# Reading a nanobody interface with a methyltransferase

The starting design is a 119-residue nanobody that sits against helices and adjoining loops of a SAM-dependent methyltransferase from Pseudonocardiaceae.

Target sequence: MSDLPETIPAADRRLARRFTDDLLDGCRVLATDYGYRPLQFERMVREHGGVEAARRLLRGAGTAGGFALLWEKNQLARSSEATMLRPEYEALFTADERLLARRRLEEHGFDVDAHLVQVTAEPV

Starting nanobody: QVQLVESGGGVVQPGRSLRLSCAASGFTIDSYVMGWYRQAPGKQRELVAYITRYEGTTRYADSVKGRFTISRDNSKNTMYLQMNSLKPEDTAVYYCARGSNGGNGLAYWGQGTQVTVSS

Predicted starting complex, target first:
Amino acid sequence: MSDLPETIPAADRRLARRFTDDLLDGCRVLATDYGYRPLQFERMVREHGGVEAARRLLRGAGTAGGFALLWEKNQLARSSEATMLRPEYEALFTADERLLARRRLEEHGFDVDAHLVQVTAEPV
Amino acid sequence: QVQLVESGGGVVQPGRSLRLSCAASGFTIDSYVMGWYRQAPGKQRELVAYITRYEGTTRYADSVKGRFTISRDNSKNTMYLQMNSLKPEDTAVYYCARGSNGGNGLAYWGQGTQVTVSS
Repeated sequence: MSDLPETIPAADRRLARRFTDDLLDGCRVLATDYGYRPLQFERMVREHGGVEAARRLLRGAGTAGGFALLWEKNQLARSSEATMLRPEYEALFTADERLLARRRLEEHGFDVDAHLVQVTAEPV
Repeated sequence: QVQLVESGGGVVQPGRSLRLSCAASGFTIDSYVMGWYRQAPGKQRELVAYITRYEGTTRYADSVKGRFTISRDNSKNTMYLQMNSLKPEDTAVYYCARGSNGGNGLAYWGQGTQVTVSS
């Protein structure tokens, strides 16, 4: 029995929807530009929303093979781990979730701080 | 100067084992993601296994999981691939590779060592 369902405030629901749209846009680019369509992840996002999908991937140790493939293709910037770390999405995730995402990225050689500078400097 | 030198390849019968070595120079092996790739004739190079920098988390392709073990010895600046229960489909040139810090993809590759599994 789940004892802790949380209701997301309306402002956070709009933010969660934008996060979901960013993840799905990333999936589209991976399919068209890099020959990788993450069908299982896309289904999870459509079924549960982007926030819960990202949490499931984080808790599941990223064992679906999608993270390793993004690393191989130099596309970790499109991972849910990198996306959740954007400052605009901070309210959607706990500090522990964000720390785990950062650690996972950094152990693969991804420069999180450089990425975040790049993302906040560009319009879009 | 960054160099990666693979050794330990050979011709073996199915079910046998081989251990590949990758001697690295010009950098500290635990400071980078290190990996093994293989390329069979007429096929694209595929990732076999990698080990992450510092923490040393290991990941494997499904086709080798449970049979292959990646490891490193930081004191010898050397990475290994223990290949057990070899199958004919494991026949390939095996490459040691170093990842790029900063997440920018491909980095340095060794010359490769041939592994042939045939009856």

Numbering is sequential along each chain, and residues are the binder's unless marked as the target's. Val33 and Tyr50 rest against target Trp71 and His108, Thr52 and Thr57 hydrogen-bond to target Glu107, and the CDR3 backbone meets target Asn74 and Gly109.

However plausible, all structures and outcomes here are computed, not measured. Each round mutates the incumbent, the best design so far, and its mutations are dropped unless stated otherwise.

## CDR2 and CDR3 around target Glu107 and Trp71

Problem 1. Does R53Y with G105A make the nanobody a weaker binder?

Solution. Yes, it is predicted to be far weaker. Arg53 hydrogen-bonds to the backbone of target Glu106 and Glu107, while Gly105 only grazes target Asn74. The variant cannot be placed reliably. A rigid ring may fit poorly at 53, or CDR3 may need glycine's flexibility.

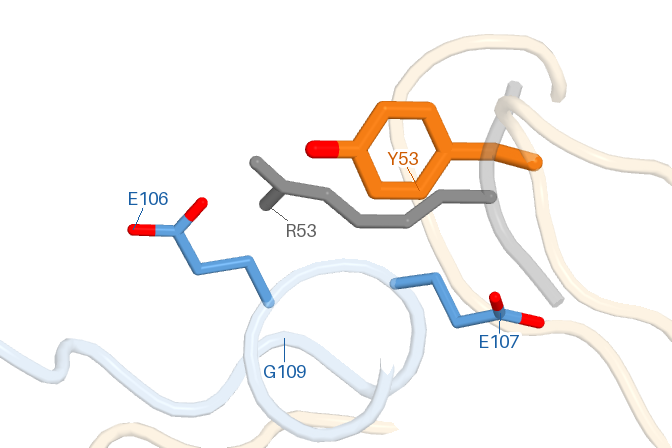
R53Y overlaid on the earlier pose, with the old side chain gray, the new one orange and target Glu106, Glu107 and Gly109 blue. Each close-up shows one of several predicted models, with close polar atoms joined by dashes; the text counts only contacts that most of the models share.

Problem 2. Would Y50S with N101T make the binder better?

Solution. Probably not; the prediction is much worse. Tyr50 lies against target Ala68, Trp71 and His108 and hydrogen-bonds to that histidine, whereas Asn101 hardly reaches target Gly109. No dependable pose emerges, plausibly because serine cannot fill the ring's space, though the mutations are not separated.

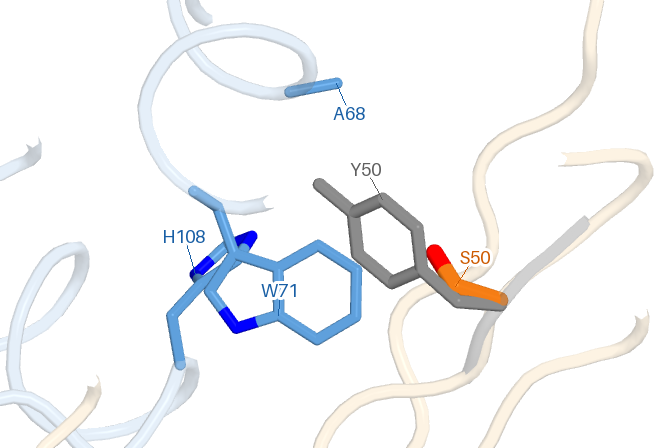
Y50S overlaid on the earlier pose beside target Ala68, Trp71 and His108.

Problem 3. A quick check on E55T with L106P: gain, loss or wash?

Solution. A predicted gain, and this becomes the incumbent. Glu55 holds a negative charge near target Glu107; neutral Thr55 hydrogen-bonds to it instead. Leu106 has no steady contact, but Pro106 rests on target Trp71, to which the Asn104 and Gly105 backbones now hydrogen-bond. Leu47 also meets target Glu72. Relieved repulsion and a stiffer CDR3 may both contribute.

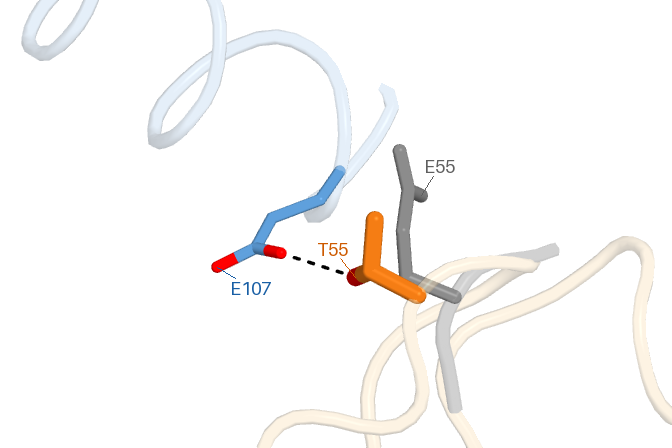
E55T beside target Glu107.

Problem 4. Is the variant with Y50F and R59K a stronger binder than the incumbent, or a weaker one?

Solution. A far weaker one, as modelled, with no trustworthy pose. Phenylalanine lacks the hydroxyl for bonding to target His108. Arg59 lies on target Phe67 near target Arg104, and lysine retains its unfavorable positive charge. The missing hydroxyl is a reasonable suspect, but is not tested alone.

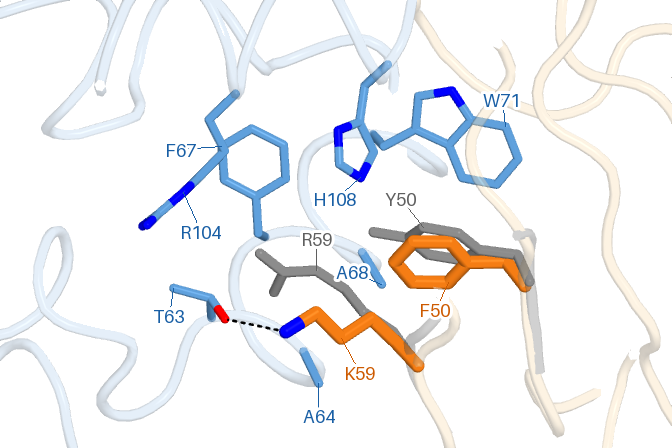
Y50F and R59K with target Phe67, Ala68, Trp71, Arg104 and His108.

Problem 5. Pick the word for binding after T55G with P106N: stronger or weaker?

Solution. Weaker, by a large predicted margin. Gly55 loses the hydrogen bond to target Glu107, and polar Asn106 leaves target Trp71. Asn104's backbone bond to that tryptophan also goes, as does Arg53's contact with target Gly109, suggesting that both loops loosen.

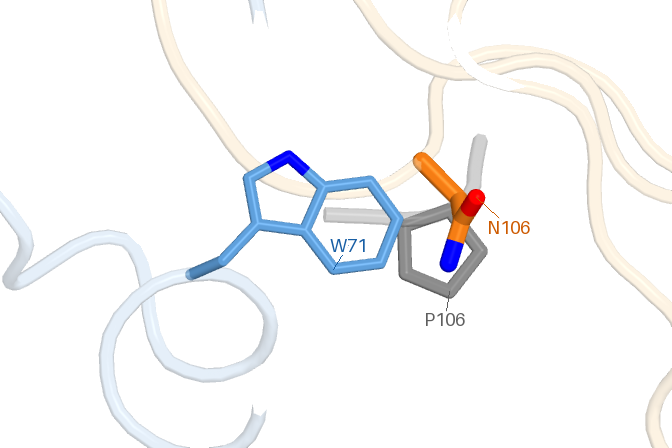
P106N beside target Trp71.

Problem 6. Would T52Y with G105L disrupt binding?

Solution. Yes, severe disruption is predicted. Thr52 nestles against target Glu107 and His108, bonding to the former, and Gly105's backbone bonds to target Trp71 and Asn74. The variant finds no convincing placement, perhaps because these close approaches leave little room for bulk.

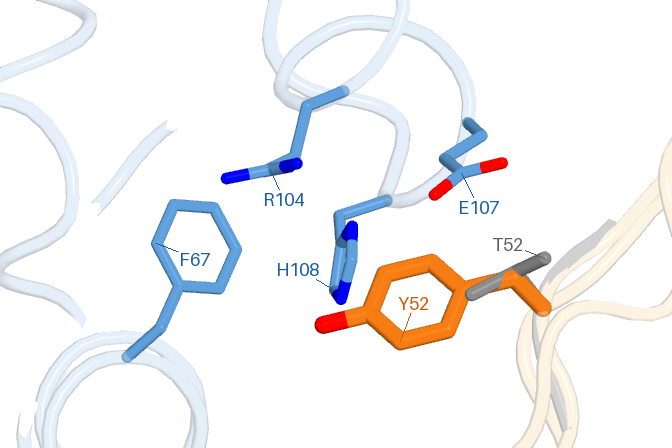
T52Y overlaid on the earlier pose near target Phe67, Arg104, Glu107 and His108.

Problem 7. Does T55E with P106N weaken binding?

Solution. Yes, greatly, in the prediction. Glu55 trades a hydrogen bond to target Glu107 for like-charge proximity, and Asn106 only brushes target Trp71. Thr52, Gly103 and Asn104 lose hydrogen bonds too. Repulsion and poorer packing probably compound each other.

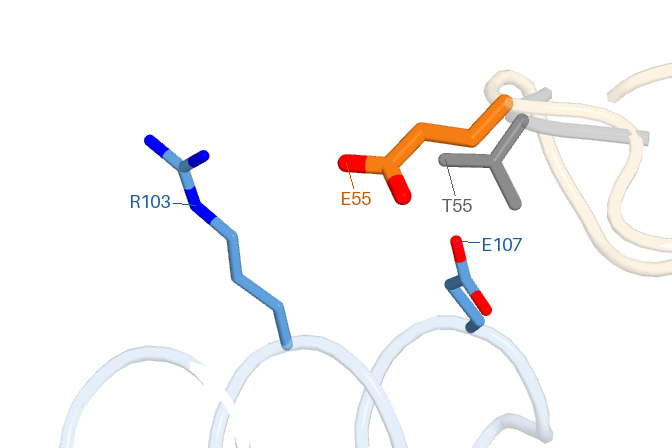
T55E near target Arg103 and Glu107.

Problem 8. Would Y54G with P106F improve the binder?

Solution. Probably not; it is computed to be far worse. Position 54 has no steady contact either way, and Phe106, like proline, touches target Trp71. The harm may be indirect: Tyr50 leaves that tryptophan, Leu47 leaves target Glu72, and Thr52 loses its bond to target Glu107.

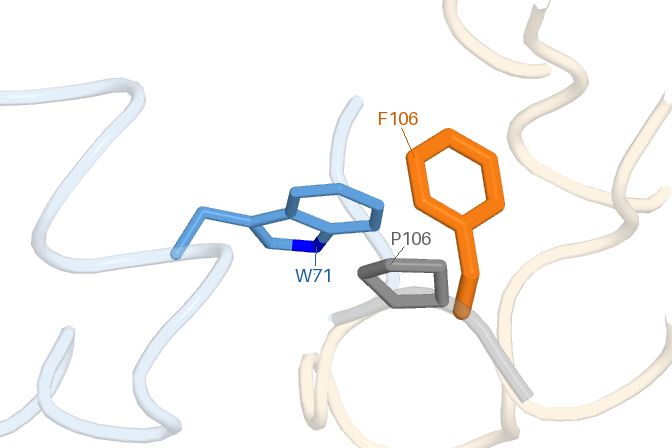
P106F beside target Trp71.

## CDR1, the CDR2 flanks and position 106

Problem 9. D30I with Y54R: gain, loss or wash?

Solution. A predicted wash, so the incumbent stays. Neither position engages the target steadily before or after, which may explain why such different chemistry is tolerated, even though Thr52's bond to target Glu107 disappears.

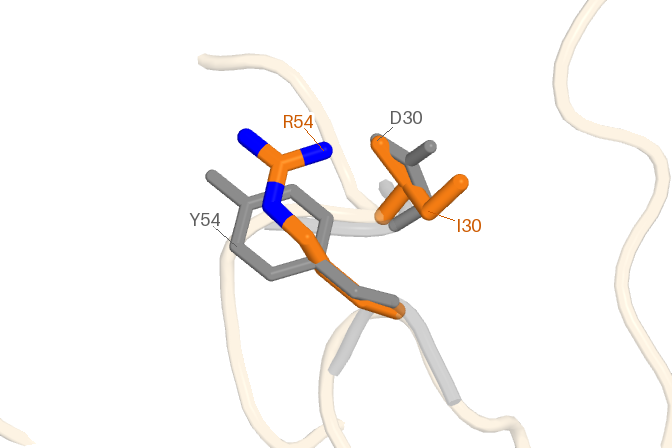
D30I and Y54R, with no target residue close enough to draw.

Problem 10. Which better describes the variant with R53Q and R59W: stronger than the incumbent, or weaker?

Solution. Stronger, as predicted, and it becomes the incumbent. Gln53 keeps the backbone bond and packing with target Glu107 but gives up target Glu106 and Gly109. Trp59 swaps contact with target Phe67 for target Gly65 and Ala68 and removes a positive charge near target Arg104. Those small helix residues plausibly offer a flat seat for the ring, although credit cannot be divided. Leu47 also gains packing with target Trp71, and Thr55 with target Glu107.

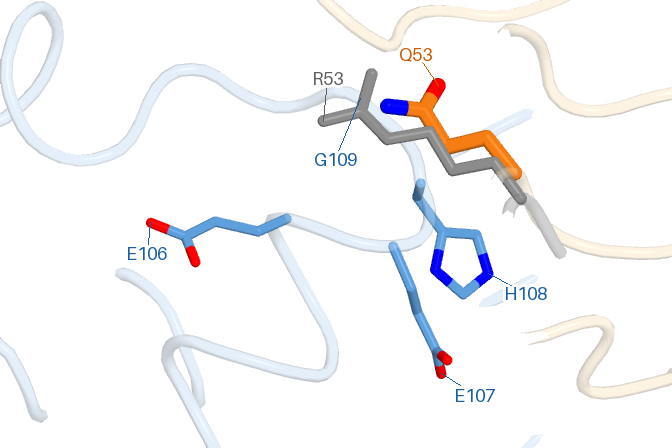
R53Q beside target Glu106, Glu107, His108 and Gly109.

Problem 11. Which word fits binding after Q53R with P106F: stronger or weaker?

Solution. Weaker, by prediction. Arg53 regains target Glu106 and Gly109, and Phe106 still meets target Trp71. However, Leu47's packing and Asn104's bond with that tryptophan vanish, along with Thr55's packing against target Glu107. As in round 8, phenylalanine may unsettle its neighbors.

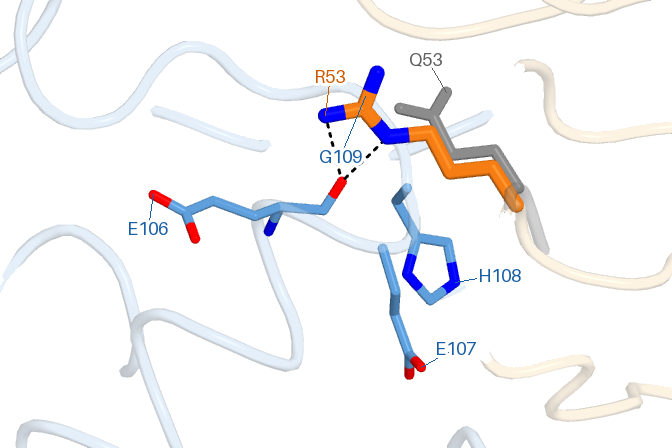
Q53R beside target Glu106, Glu107, His108 and Gly109.

Problem 12. Would Q53G with T55E disrupt binding?

Solution. Yes, modelled binding suffers. Gly53 loses the backbone bond to target Glu107 and scarcely touches it, while Glu55 replaces a hydrogen bond and packing with a nearby like charge. Both seem to loosen the hold on the same glutamate.

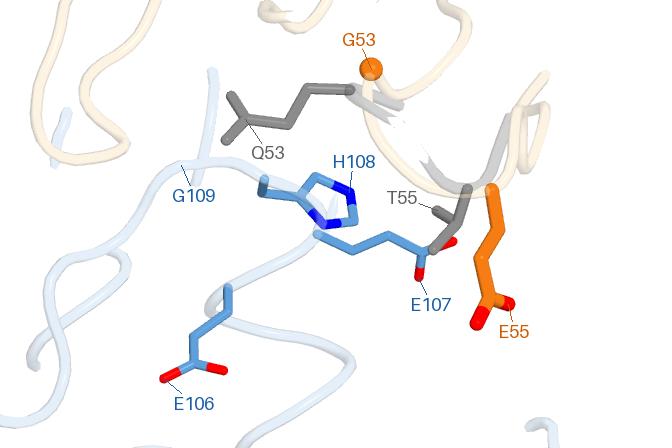
Q53G and T55E with target Glu106, Glu107, His108 and Gly109.

## Packing around the target's helices

Problem 13. Does V33I with T52H make a weaker binder?

Solution. Yes, a far weaker one is predicted. Val33 fits against target Trp71 and His108, and Thr52 bonds to target Glu107. Both replacements are larger, and no reliable pose results. Crowding at 52 would also fit round 6, but Ile33 may contribute.

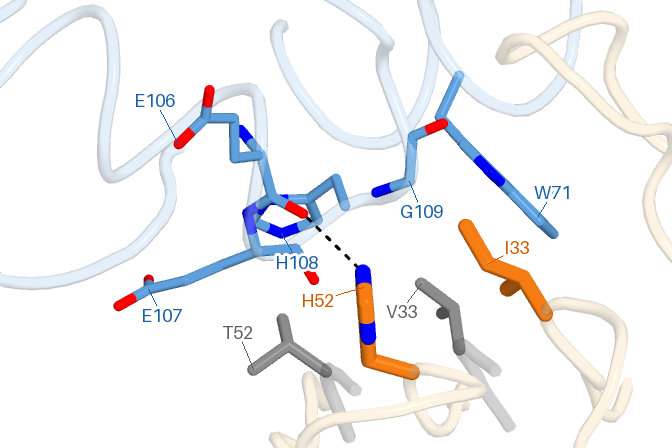
T52H and V33I near target Trp71, Glu107 and His108.

Problem 14. Would G102Q with P106W make the binder better?

Solution. Probably not; the prediction is worse. Position 102 only skims target Gly109 either way. Trp106 maintains contact with target Trp71, but Leu47 and Tyr50 lose theirs, and Thr55 stops packing against target Glu107. A large ring at 106 again appears to cost contacts elsewhere.

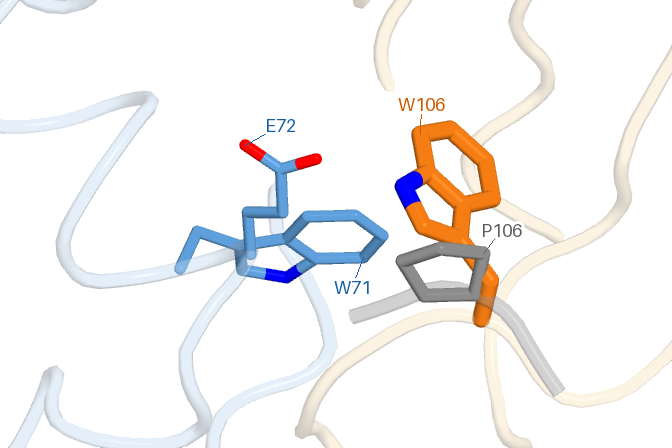
P106W beside target Trp71 and Glu72.

Problem 15. A quick check on W59R with P106N: gain, loss or wash?

Solution. A large predicted loss. The mutations remove the ring lying on target Gly65 and Ala68 and the proline on target Trp71. The variant's placement is uncertain, but polar replacements probably suit these surfaces poorly.

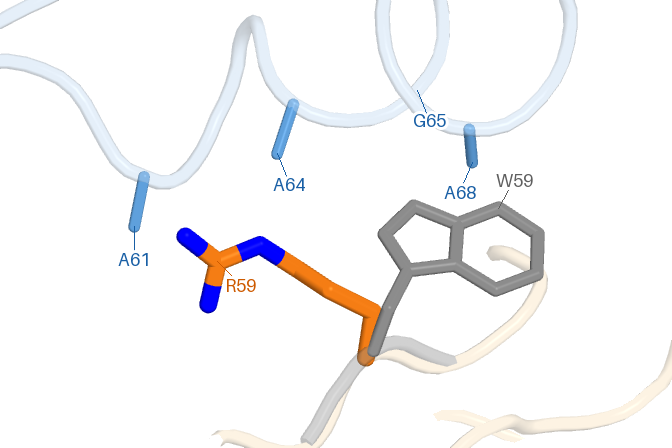
W59R overlaid on the earlier pose near target Ala61, Ala64, Gly65 and Ala68.

## The CDR3 turn and Thr57

Problem 16. Is the variant with G103L and N104Y stronger than the incumbent, or weaker?

Solution. Weaker, as computed. Leu103 gains packing with target Phe110 but loses glycine's backbone bond to target Gly109. Tyr104 stays against target Asn74 and bonds to it instead of target Trp71, to which Gly105 also loses its bond. Added bulk seemingly fails to repay the altered backbone pairing.

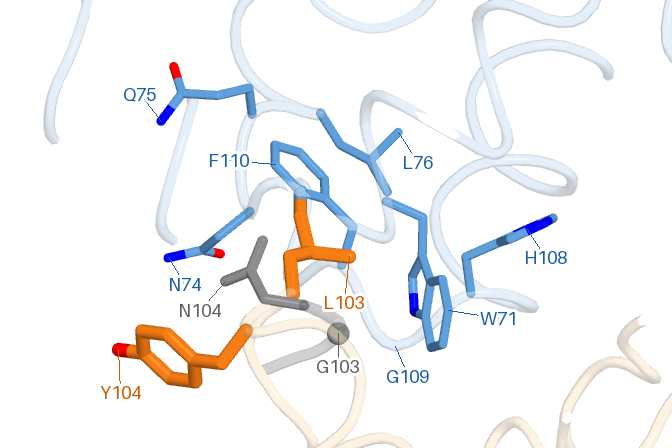
G103L and N104Y with target Trp71, Asn74, Gly109 and Phe110.

Problem 17. Pick the word for binding after T57I with G102A: stronger or weaker?

Solution. Weaker, the prediction says. Ile57 lacks threonine's hydroxyl and merely grazes target Glu107, and Thr52 loses its bond there too. Position 102 remains marginal near target Gly109, so the lost hydrogen bonds are the likelier cause, though unproven.

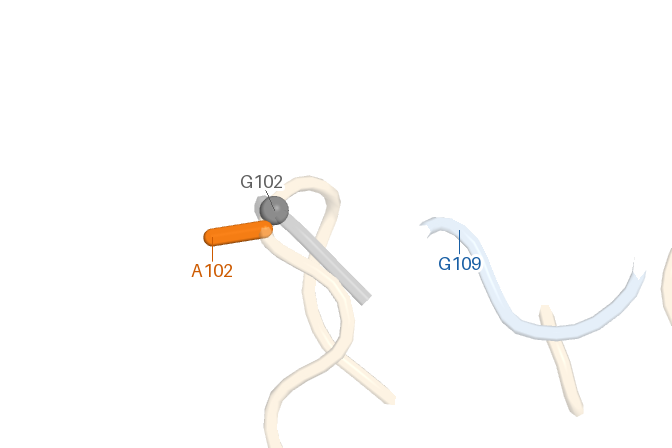
G102A beside target Gly109.

## What this target wants

The best design comes from round 10 and carries E55T, L106P, R53Q and R59W. It is predicted to bind far better than the start, with moderate confidence in its interface.

Best design: QVQLVESGGGVVQPGRSLRLSCAASGFTIDSYVMGWYRQAPGKQRELVAYITQYTGTTWYADSVKGRFTISRDNSKNTMYLQMNSLKPEDTAVYYCARGSNGGNGPAYWGQGTQVTVSS

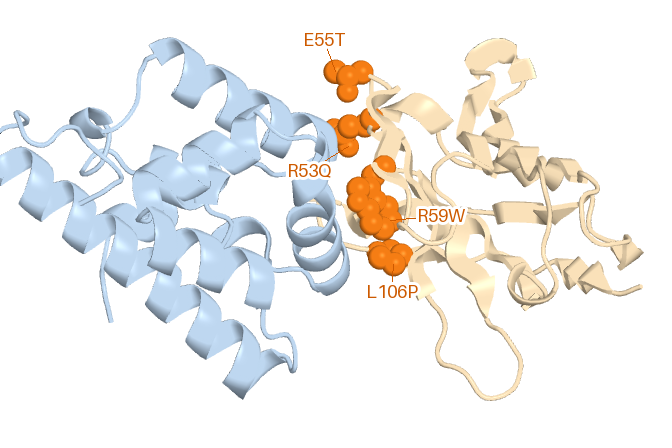
The whole final complex, with the target pale blue, the binder pale orange and side chains that differ from the start as orange spheres.

Because the mutations come in pairs, individual preferences are inferences. The predictions favor small hydroxyl-bearing side chains at 52, 55 and 57 around target Glu107, supported by Gln53's backbone. They favor Val33, Leu47, Tyr50 and Pro106 packed around target Trp71, with Tyr50 bonding to target His108 and Tyr37 to target Glu72. A broad, uncharged ring suits 59, and glycines at 103 and 105 flanking Asn104 suit CDR3's backbone bonds. They disfavor negative charge at 55, bulk at 52 or in the CDR3 turn, loss of Tyr50's ring or hydroxyl, and asparagine or a large aromatic in place of Pro106.